# Side-chain chemistry of a minibinder against a ferritin/DPS domain-containing protein

The chosen site on this ferritin/DPS domain-containing protein posed a mixed chemical problem. A loop ran from hydrophobic residues and exposed backbone into a cluster of carboxylates, with helices on either side. A partner had to cover nonpolar surface while accommodating the polar and charged groups beside it.

Target sequence: MIPTKPKSSSKSSTDTLQSLTGNLTLLYIKAKNYHWNTTGPNFYGDHHTFDGIQDGALDWIDTVGERIRALQQGICACAAAYLEDAWFPEGDFELDAEGMKADMVKTLDCISAHIMDMIKSGEFDEVTSNILQDLCAFIDKQNYFVRSSL

Starting sequence of the 93-residue binder: RRTLEQRGRVTDPHELFALIKSALKRFRPEPLSGHVALARHRLQRELDRELRRRGLDRARVSLEVDGLRITVSARRVEPDTVEVTVRLEDLSQ

The two are predicted to dock like this:
């Protein structure tokens, strides 16, 4: 009998990856909200900055979700669970461009801190940890773009 | 009637959201319904709107959802700091 593949993640760590997929989905939605609603003299740059976050978040949702499946775990694509597990508030489409960017900086800081805590926890296998590191680098780079446009 | 009150000082909408989330988790540790999770987001946004966009020193927002009354009240204690009280009340008996 072929032995079962050792699992590198507990149910708790898989639930944490699930929460991450949800929060990346909420980031995607916030970025799309601001992409649509930003106005003002820097519209072109701001519109594309939010578009870049939106598009990158969409790709990372897929990467993390497929990692959960590669670990032979189920994944819930469940809007209610995403809202329950939210780390940050929804976007406010009534903000001006400066307010939207300031909120995005705080949002990306929050996500980066959660990912760093996940990396430091030691709960994940090396392949999952590498994905988390690359994701954290993406988040921090987007945050640099947003901060630089304030 | 079962109640909980949680107080904290916050300086931005992220801290307000975290305070409301913490209070709800303490009051109902089981997973939230989507209605309650959405109400949490709405309360945070409405309170922040009252305080920041209208320049008020005090605000109060209340919602009833799934047999739960959630009341968030705030007063400004420093130019950049608001003292927030989250009150939860189980109406289902």
């Amino acid at each position: 009998m072929i032995p079962t593949k050792p699992k590198s993640s507990s149910k708790s760590s898989t639930d944490t990856l699930q929460s991450l997929t949800g929060n990346l989905t909420l980031l995607y939605i916030k970025a799309k909200n601001y992409h649509w609603n930003t106005t003002g003299p820097n519209f072109y740059g701001d519109h594309h900055t939010f578009d870049g976050i939106q598009d990158g978040a969409l790709d990372w949702i897929d990467t993390v979700g497929e990692r959960i499946r590669a670990l032979q775990q189920g994944i819930c694509a469940c809007a209610a669970a995403y809202l329950e597990d939210a780390w940050f508030p929804e976007g406010d489409f009534e903000l001006d461009a400066e307010g939207m960017k300031a909120d995005m900086v705080k949002t990306l800081d929050c996500i980066s801190a959660h990912i760093m805590d996940m990396i430091k926890s030691g709960e994940f296998d090396e392949v999952t940890s590498n994905i988390l590191q690359d994701l954290c680098a993406f988040i921090d780079k987007q945050n640099y773009f947003v901060r630089s446009s304030l | 009637r079962r109640t909980l009150e949680q107080r904290g000082r916050v300086t931005d909408p992220h801290e307000l959201f975290a305070l409301i989330k913490s209070a709800l988790k303490r009051f109902r540790p089981e997973p939230l319904s989507g209605h309650v999770a959405l109400a949490r987001h709405r309360l945070q946004r409405e309170l922040d709107r009252e305080l920041r966009r209208r320049g008020l020193d005090r605000a109060r927002v209340s919602l009833e959802v799934d047999g739960l009354r959630i009341t968030v009240s705030a007063r400004r204690v420093e130019p950049d700091t608001v003292e927030v009280t989250v009150r939860l009340e189980d109406l289902s008996q």

All structures and effects on binding described here came from computational prediction, not laboratory measurement. Each trial modified the parent sequence, meaning the best design up to that point, and only improvements were carried forward.

## The acidic stretch and its approaches

Trial 1 changed binder Arg45 to Ile in helix 2, where the arginine had formed a salt bridge with target Asp92 and packed against Phe93. The variant's predicted binding was stronger than that of the starting design, and it became the parent sequence. Ile45 lay against Asp92, while binder Arg49 took over the salt bridge and His41 gained a hydrogen bond to the target's Glu90 backbone. Position 45 could apparently supply packing while a neighbour supplied charge.

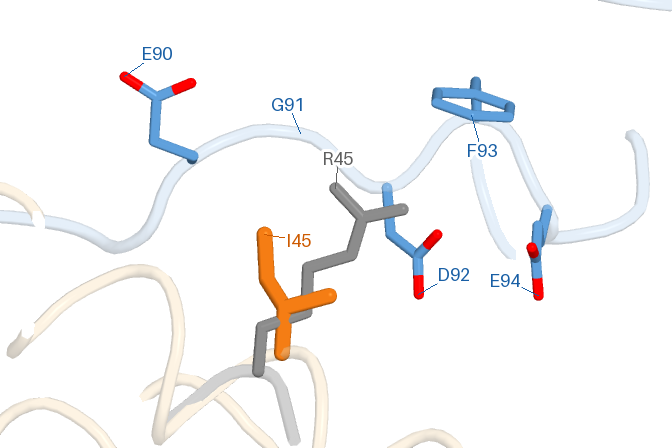
Arg45 to Ile beside target Glu90 through Glu94, with the old side chain gray, the new one orange and target residues blue. In every panel, a dashed line is a polar contact in that particular model; the text follows the consensus of the predictions, so the two can differ.

Trial 2 changed binder Ile45, which rested on target Asp92, to Val. The mutation was expected to weaken the complex. The binder could not be placed reliably, so its contacts were unknown, but valine may have been too short to preserve the packing.

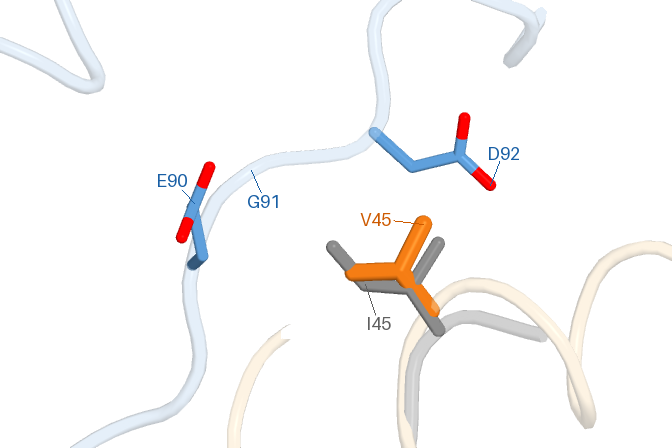
Ile45 to Val, with target Glu90, Gly91 and Asp92.

Trial 3 changed binder Arg52 to Leu, removing a helix 2 salt bridge to target Asp92. With this modification, predicted affinity fell. No dependable binding geometry emerged, although losing a positive charge beside an acidic loop was a plausible cause.

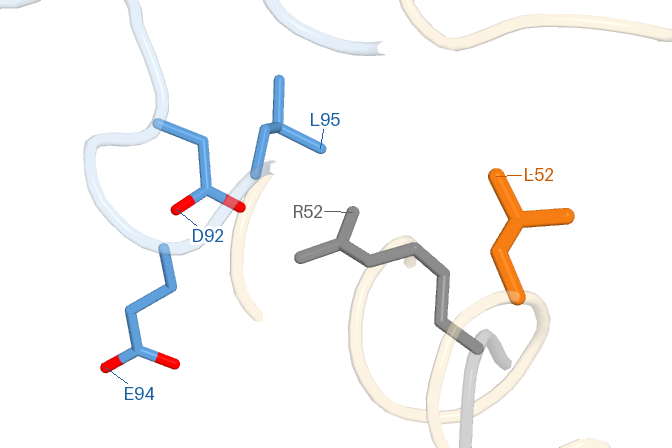
Arg52 to Leu, with target Asp92, Glu94 and Leu95.

## The exposed backbone and adjoining loop

Trial 4 changed binder Lys21 to Met in helix 1, where the lysine had hydrogen-bonded to the backbone of target Ala86. Relative to the parent sequence, this was predicted to be highly detrimental. The binder's placement was uncertain. Methionine has a similar reach but neither the charge nor the hydrogen-bond donor, suggesting that the ammonium group mattered.

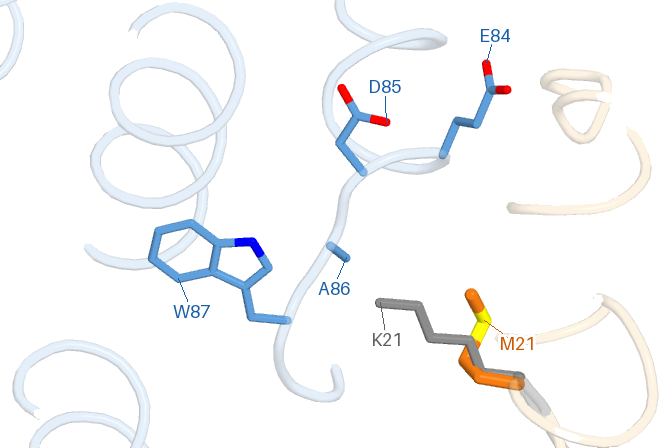
Lys21 to Met, with target Glu84, Asp85, Ala86 and Trp87.

Trial 5 combined binder Gln44 to Val with Ile45 to Leu. The former residue had grazed target Pro89, and the latter had packed against Asp92. Modelled binding of the double variant exceeded that of the parent sequence, and both mutations were kept. The new side chains made much the same contacts, and binder Phe17 regained a contact with target Trp87 lost in trial 1. A subtly better fit was possible, but neither mutation could be credited alone.

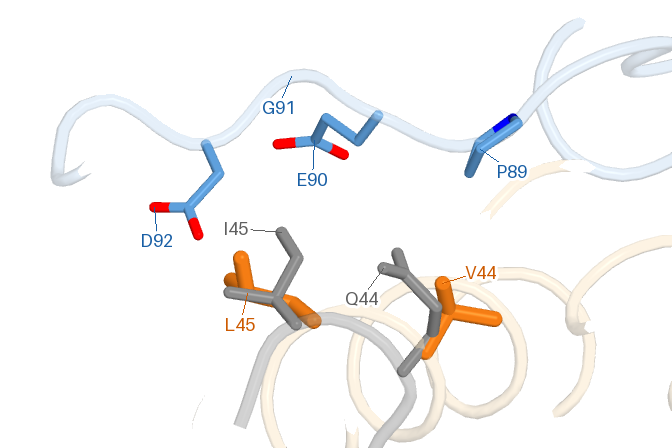
Gln44 to Val and Ile45 to Leu, with target Pro89, Glu90, Gly91 and Asp92.

Trial 6 changed binder His41 to Gln in helix 2. The histidine had packed against target Pro89 and Glu90 and hydrogen-bonded to the Glu90 backbone. The mutation was expected to strengthen the complex and was retained. Gln41 preserved these contacts and also bonded to the Phe88 backbone. Nearby, a hydrogen bond from binder Gly34 to target Glu84 replaced those from Leu32 and Arg40. The flexible side chain may have fitted the loop better than the rigid ring.

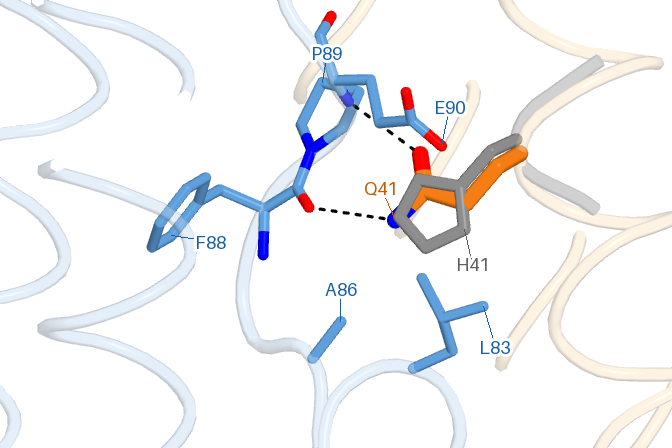
His41 to Gln, with target Leu83, Ala86, Phe88, Pro89 and Glu90.

## Helix 2 and the periphery

Trial 7 combined binder Arg40 to Tyr with Arg49 to Lys. Arg40 had hydrogen-bonded to the backbone of target Leu83, and Arg49 had formed salt bridges with Asp92 and Glu94. With both modifications, computed affinity fell sharply. Tyr40 found no stable contact, Lys49 paired only with Glu94, and Leu45 left Asp92. Loosening at both ends of the site probably outweighed new contacts from binder His14, though the mutations' separate effects were unresolved.

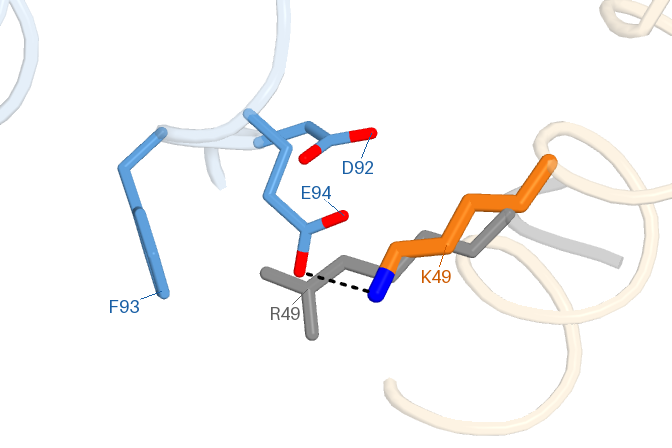
Arg49 to Lys, with target Asp92, Phe93 and Glu94.

Trial 8 changed binder Val82, a strand 4 residue with no lasting target contact, to Phe. The predictions rated this detrimental to binding. Phe82 also stayed clear of the target, while binder Arg52 lost its salt bridge to Asp92 and Arg53 gained one to Glu94. Any effect was presumably indirect, and the contacts did not clearly explain it.

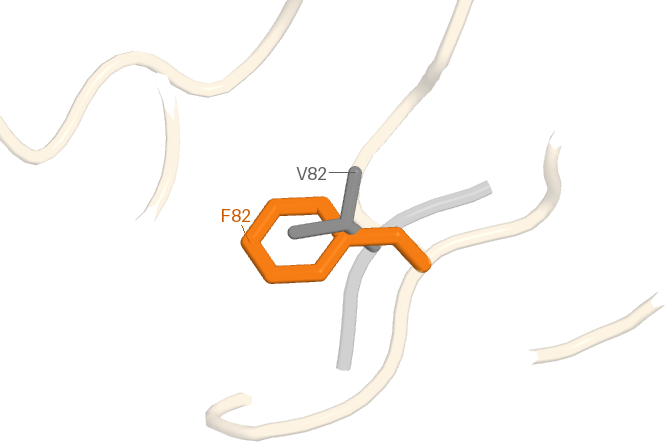
Val82 to Phe, with no target residue close enough to be drawn.

Trial 9 changed binder Asp12 to Phe in the loop before helix 1, where the aspartate had packed against target Lys106 and formed a salt bridge with it. This variant's predicted binding was much weaker than that of the parent sequence. Phe12 retained only a hydrogen bond to Lys106 through its own backbone, and contacts around target Glu84 were rearranged. An aromatic ring was apparently a poor substitute for the complementary charge.

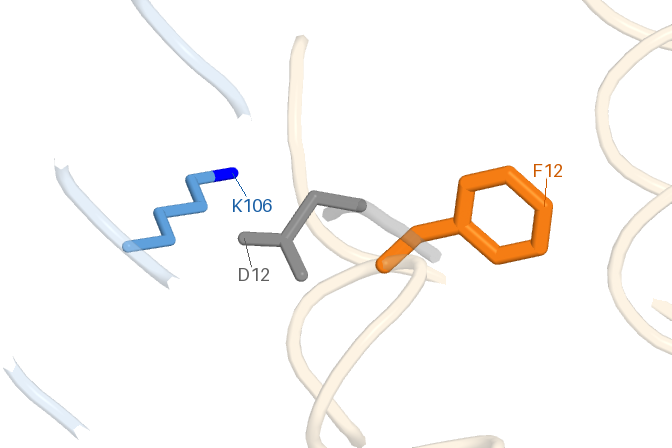
Asp12 to Phe, with target Lys106.

Trial 10 combined binder Gln41 to His with Arg49 to Tyr. Gln41 had bonded to the target backbone at Phe88 and Glu90, and Arg49 had bridged Asp92 and Glu94. The pair was expected to weaken the complex greatly. His41 kept its packing without the hydrogen bonds, and Tyr49 only brushed Glu94. The reversion was unfavorable in light of trial 6, and the lost salt bridges probably added to the cost.

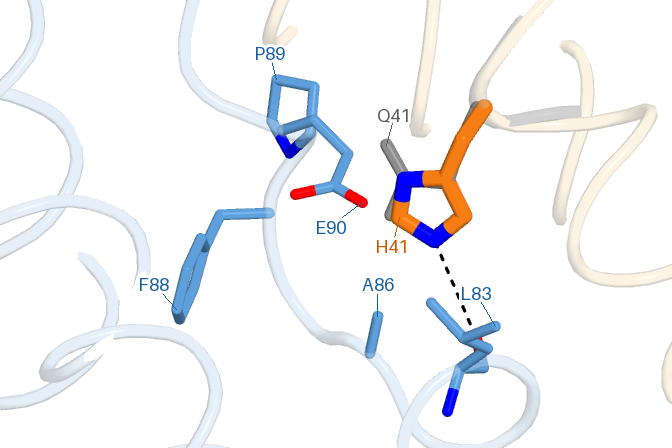
Gln41 to His, with target Leu83, Ala86, Phe88, Pro89 and Glu90.

Trial 11 changed binder Leu56, a loop residue with no persistent target contact, to Val. Predicted affinity held about steady, and the parent sequence was kept. Val56 likewise stayed off the target, consistent with a conservative exchange outside the interface.

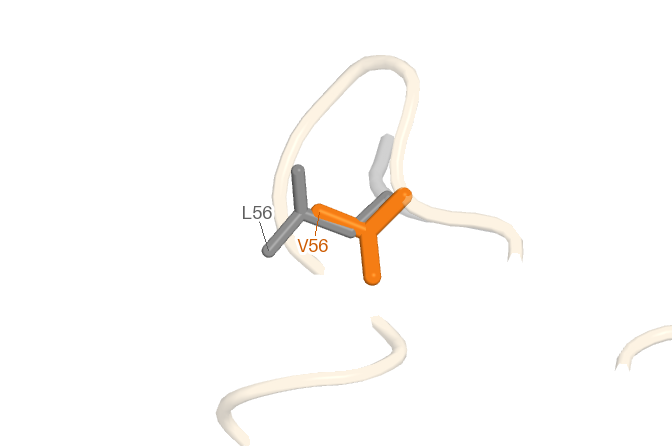
Leu56 to Val, with no target residue close enough to be drawn.

## The face of helix 2

Trial 12 changed binder Asp48, whose carboxylate lay close to that of target Asp92, to Ser. The mutation was computed to be beneficial and entered the parent sequence. Ser48 made no steady contact with the target, so the gain most likely came from relieving repulsion between like charges.

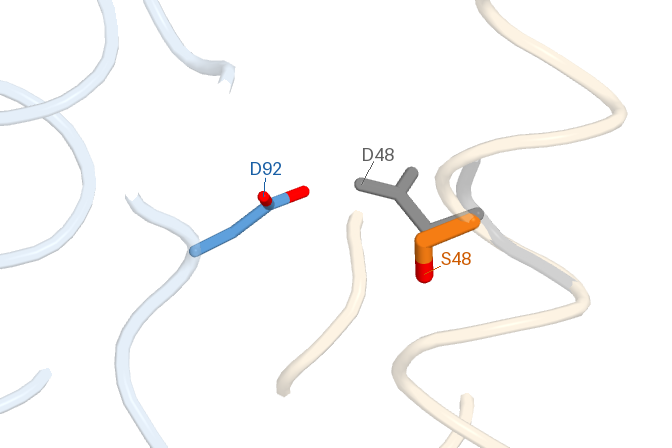
Asp48 to Ser, with target Asp92.

Trial 13 changed binder Leu45, which packed against target Asp92, to Ala. Modelled binding of this variant was far weaker than that of the parent sequence. Ala45 no longer reached the target, and binder Arg49 also stopped packing against Asp92. The leucine may therefore have both covered the loop and helped seat its neighbour.

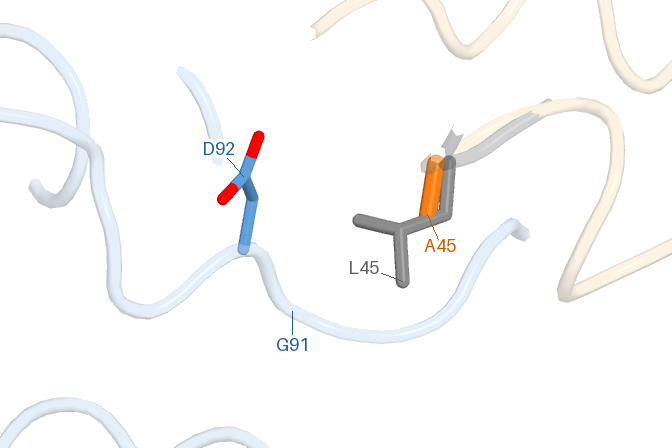
Leu45 to Ala, with target Gly91 and Asp92.

Trial 14 changed binder Gln41 to Leu. The glutamine had packed against target Pro89 and Glu90 and bonded to the Phe88 and Glu90 backbone. The mutation was expected to leave the complex about as stable, and it was not adopted. Leu41 touched only Pro89, while binder Arg40 regained a hydrogen bond to the Glu84 backbone. Glutamine's hydrogen bonds thus seemed replaceable, perhaps offset by nonpolar packing and the restored Arg40 contact.

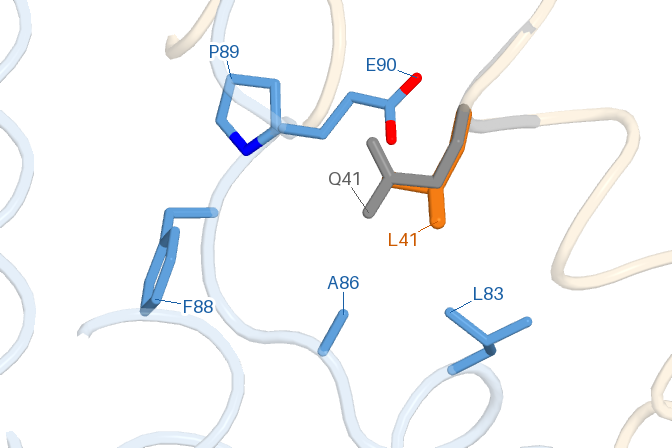
Gln41 to Leu, with target Leu83, Ala86, Phe88, Pro89 and Glu90.

Trial 15 combined binder Leu38 to Ile with Leu45 to Glu. These leucines had rested on target Leu83 and Asp92, respectively. With the two modifications, predicted affinity dropped steeply. Ile38 still packed against Leu83, whereas Glu45 made no stable contact. Lost packing and a new negative charge near Asp92 made Glu45 the likelier cause, although it was not tested alone.

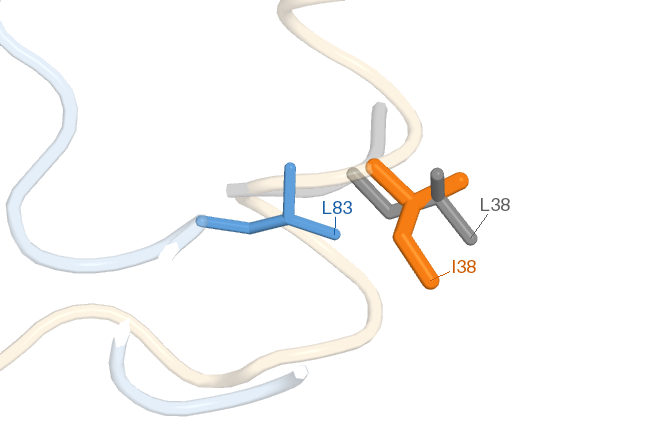
Leu38 to Ile, with target Leu83.

## Helix 1 and the central loop

Trial 16 changed binder Pro13, which lightly touched target Pro89 from the start of helix 1, to Leu. The mutation was predicted to be strongly detrimental. Leu13 made glancing contacts with Pro89, Asp92 and Asp103, and binder His14 gained hydrogen bonds to Thr107 and the Asp103 backbone. These contacts did not explain the decline, but proline may have helped shape the helix's first turn.

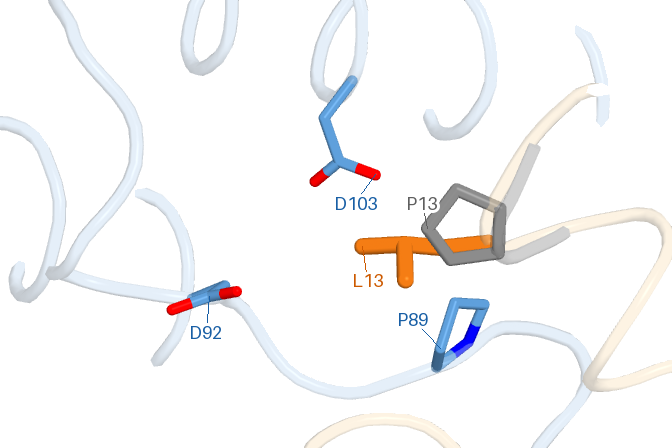
Pro13 to Leu, with target Pro89, Asp92 and Asp103.

Trial 17 changed binder Leu45 to Ser, again at the contact with target Asp92. The variant's computed binding was weaker than that of the parent sequence. As with alanine, the side chain lost touch with the target and Arg49 ceased packing against Asp92. Insufficient size was the likely common cause, though the contacts did not show why serine cost less.

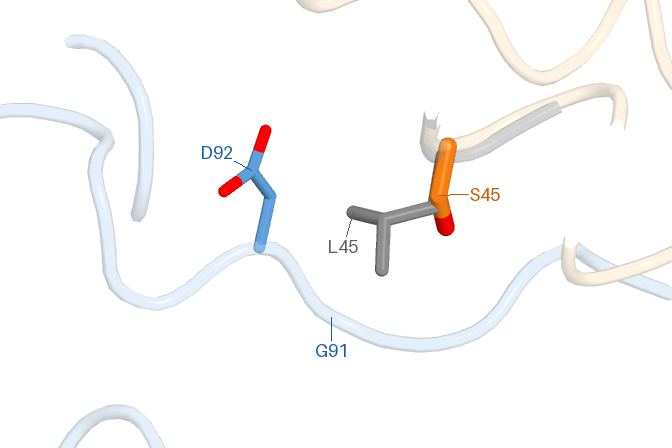
Leu45 to Ser, with target Gly91 and Asp92.

Trial 18 changed binder Phe17 to Val in helix 1, where the ring had covered target Ala86, Trp87, Phe88 and Pro89. This was expected to weaken the complex severely. Val17 reached only Pro89, and binder Gln41 lost its packing and its hydrogen bond to Glu90. The ring probably served as a hydrophobic anchor that also kept helix 2 against the loop.

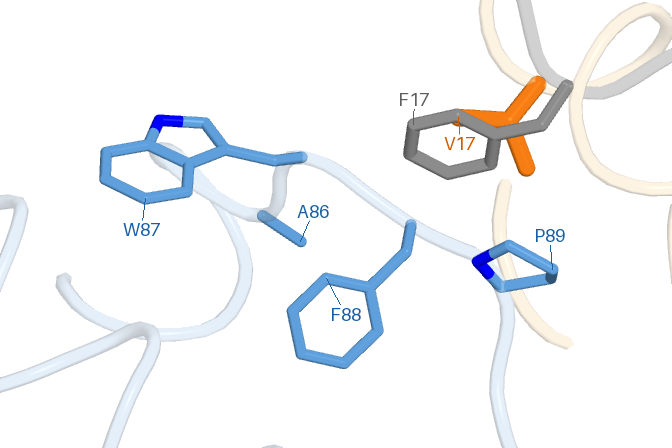
Phe17 to Val, with target Ala86, Trp87, Phe88 and Pro89.

## The interface as a whole

The best design was that of trial 12, which differed from the start by His41 to Gln, Gln44 to Val, Arg45 to Leu and Asp48 to Ser. Its predicted binding was far better than that of the starting design, and its interface was modelled with confidence.

Final sequence: RRTLEQRGRVTDPHELFALIKSALKRFRPEPLSGHVALARQRLVLELSRELRRRGLDRARVSLEVDGLRITVSARRVEPDTVEVTVRLEDLSQ

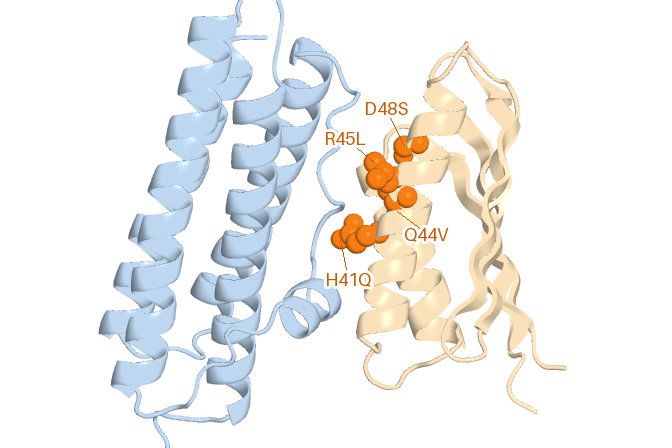
The whole final complex, with the target pale blue, the binder pale orange and side chains that differ from the start as orange spheres.

The predictions favored a large hydrophobic ring at binder position 17, over target Ala86 through Pro89, and a bulky aliphatic residue such as Leu or Ile at position 45, against Asp92. Position 41 accepted Gln or Leu, with His less favored. Around these, the preferred charges complemented the target: Asp12 opposite Lys106, Arg52 opposite Asp92, and a neutral residue at 48. Lys21 was favored beside the Ala86 backbone. Arg49, spanning Asp92 and Glu94, and Arg40, at the Leu83 backbone, also appeared worth keeping, although they were only altered in double mutations. His14 lay against target Pro89, Asp103, Lys106 and Thr107 but was never varied.

The predictions disfavored small side chains at 17 or 45, extra negative charge near target Asp92, and nonpolar replacements for Asp12, Lys21 or Arg52. They also argued against Leu in place of Pro13 and Phe in place of Val82, even though those positions had little or no contact with the target.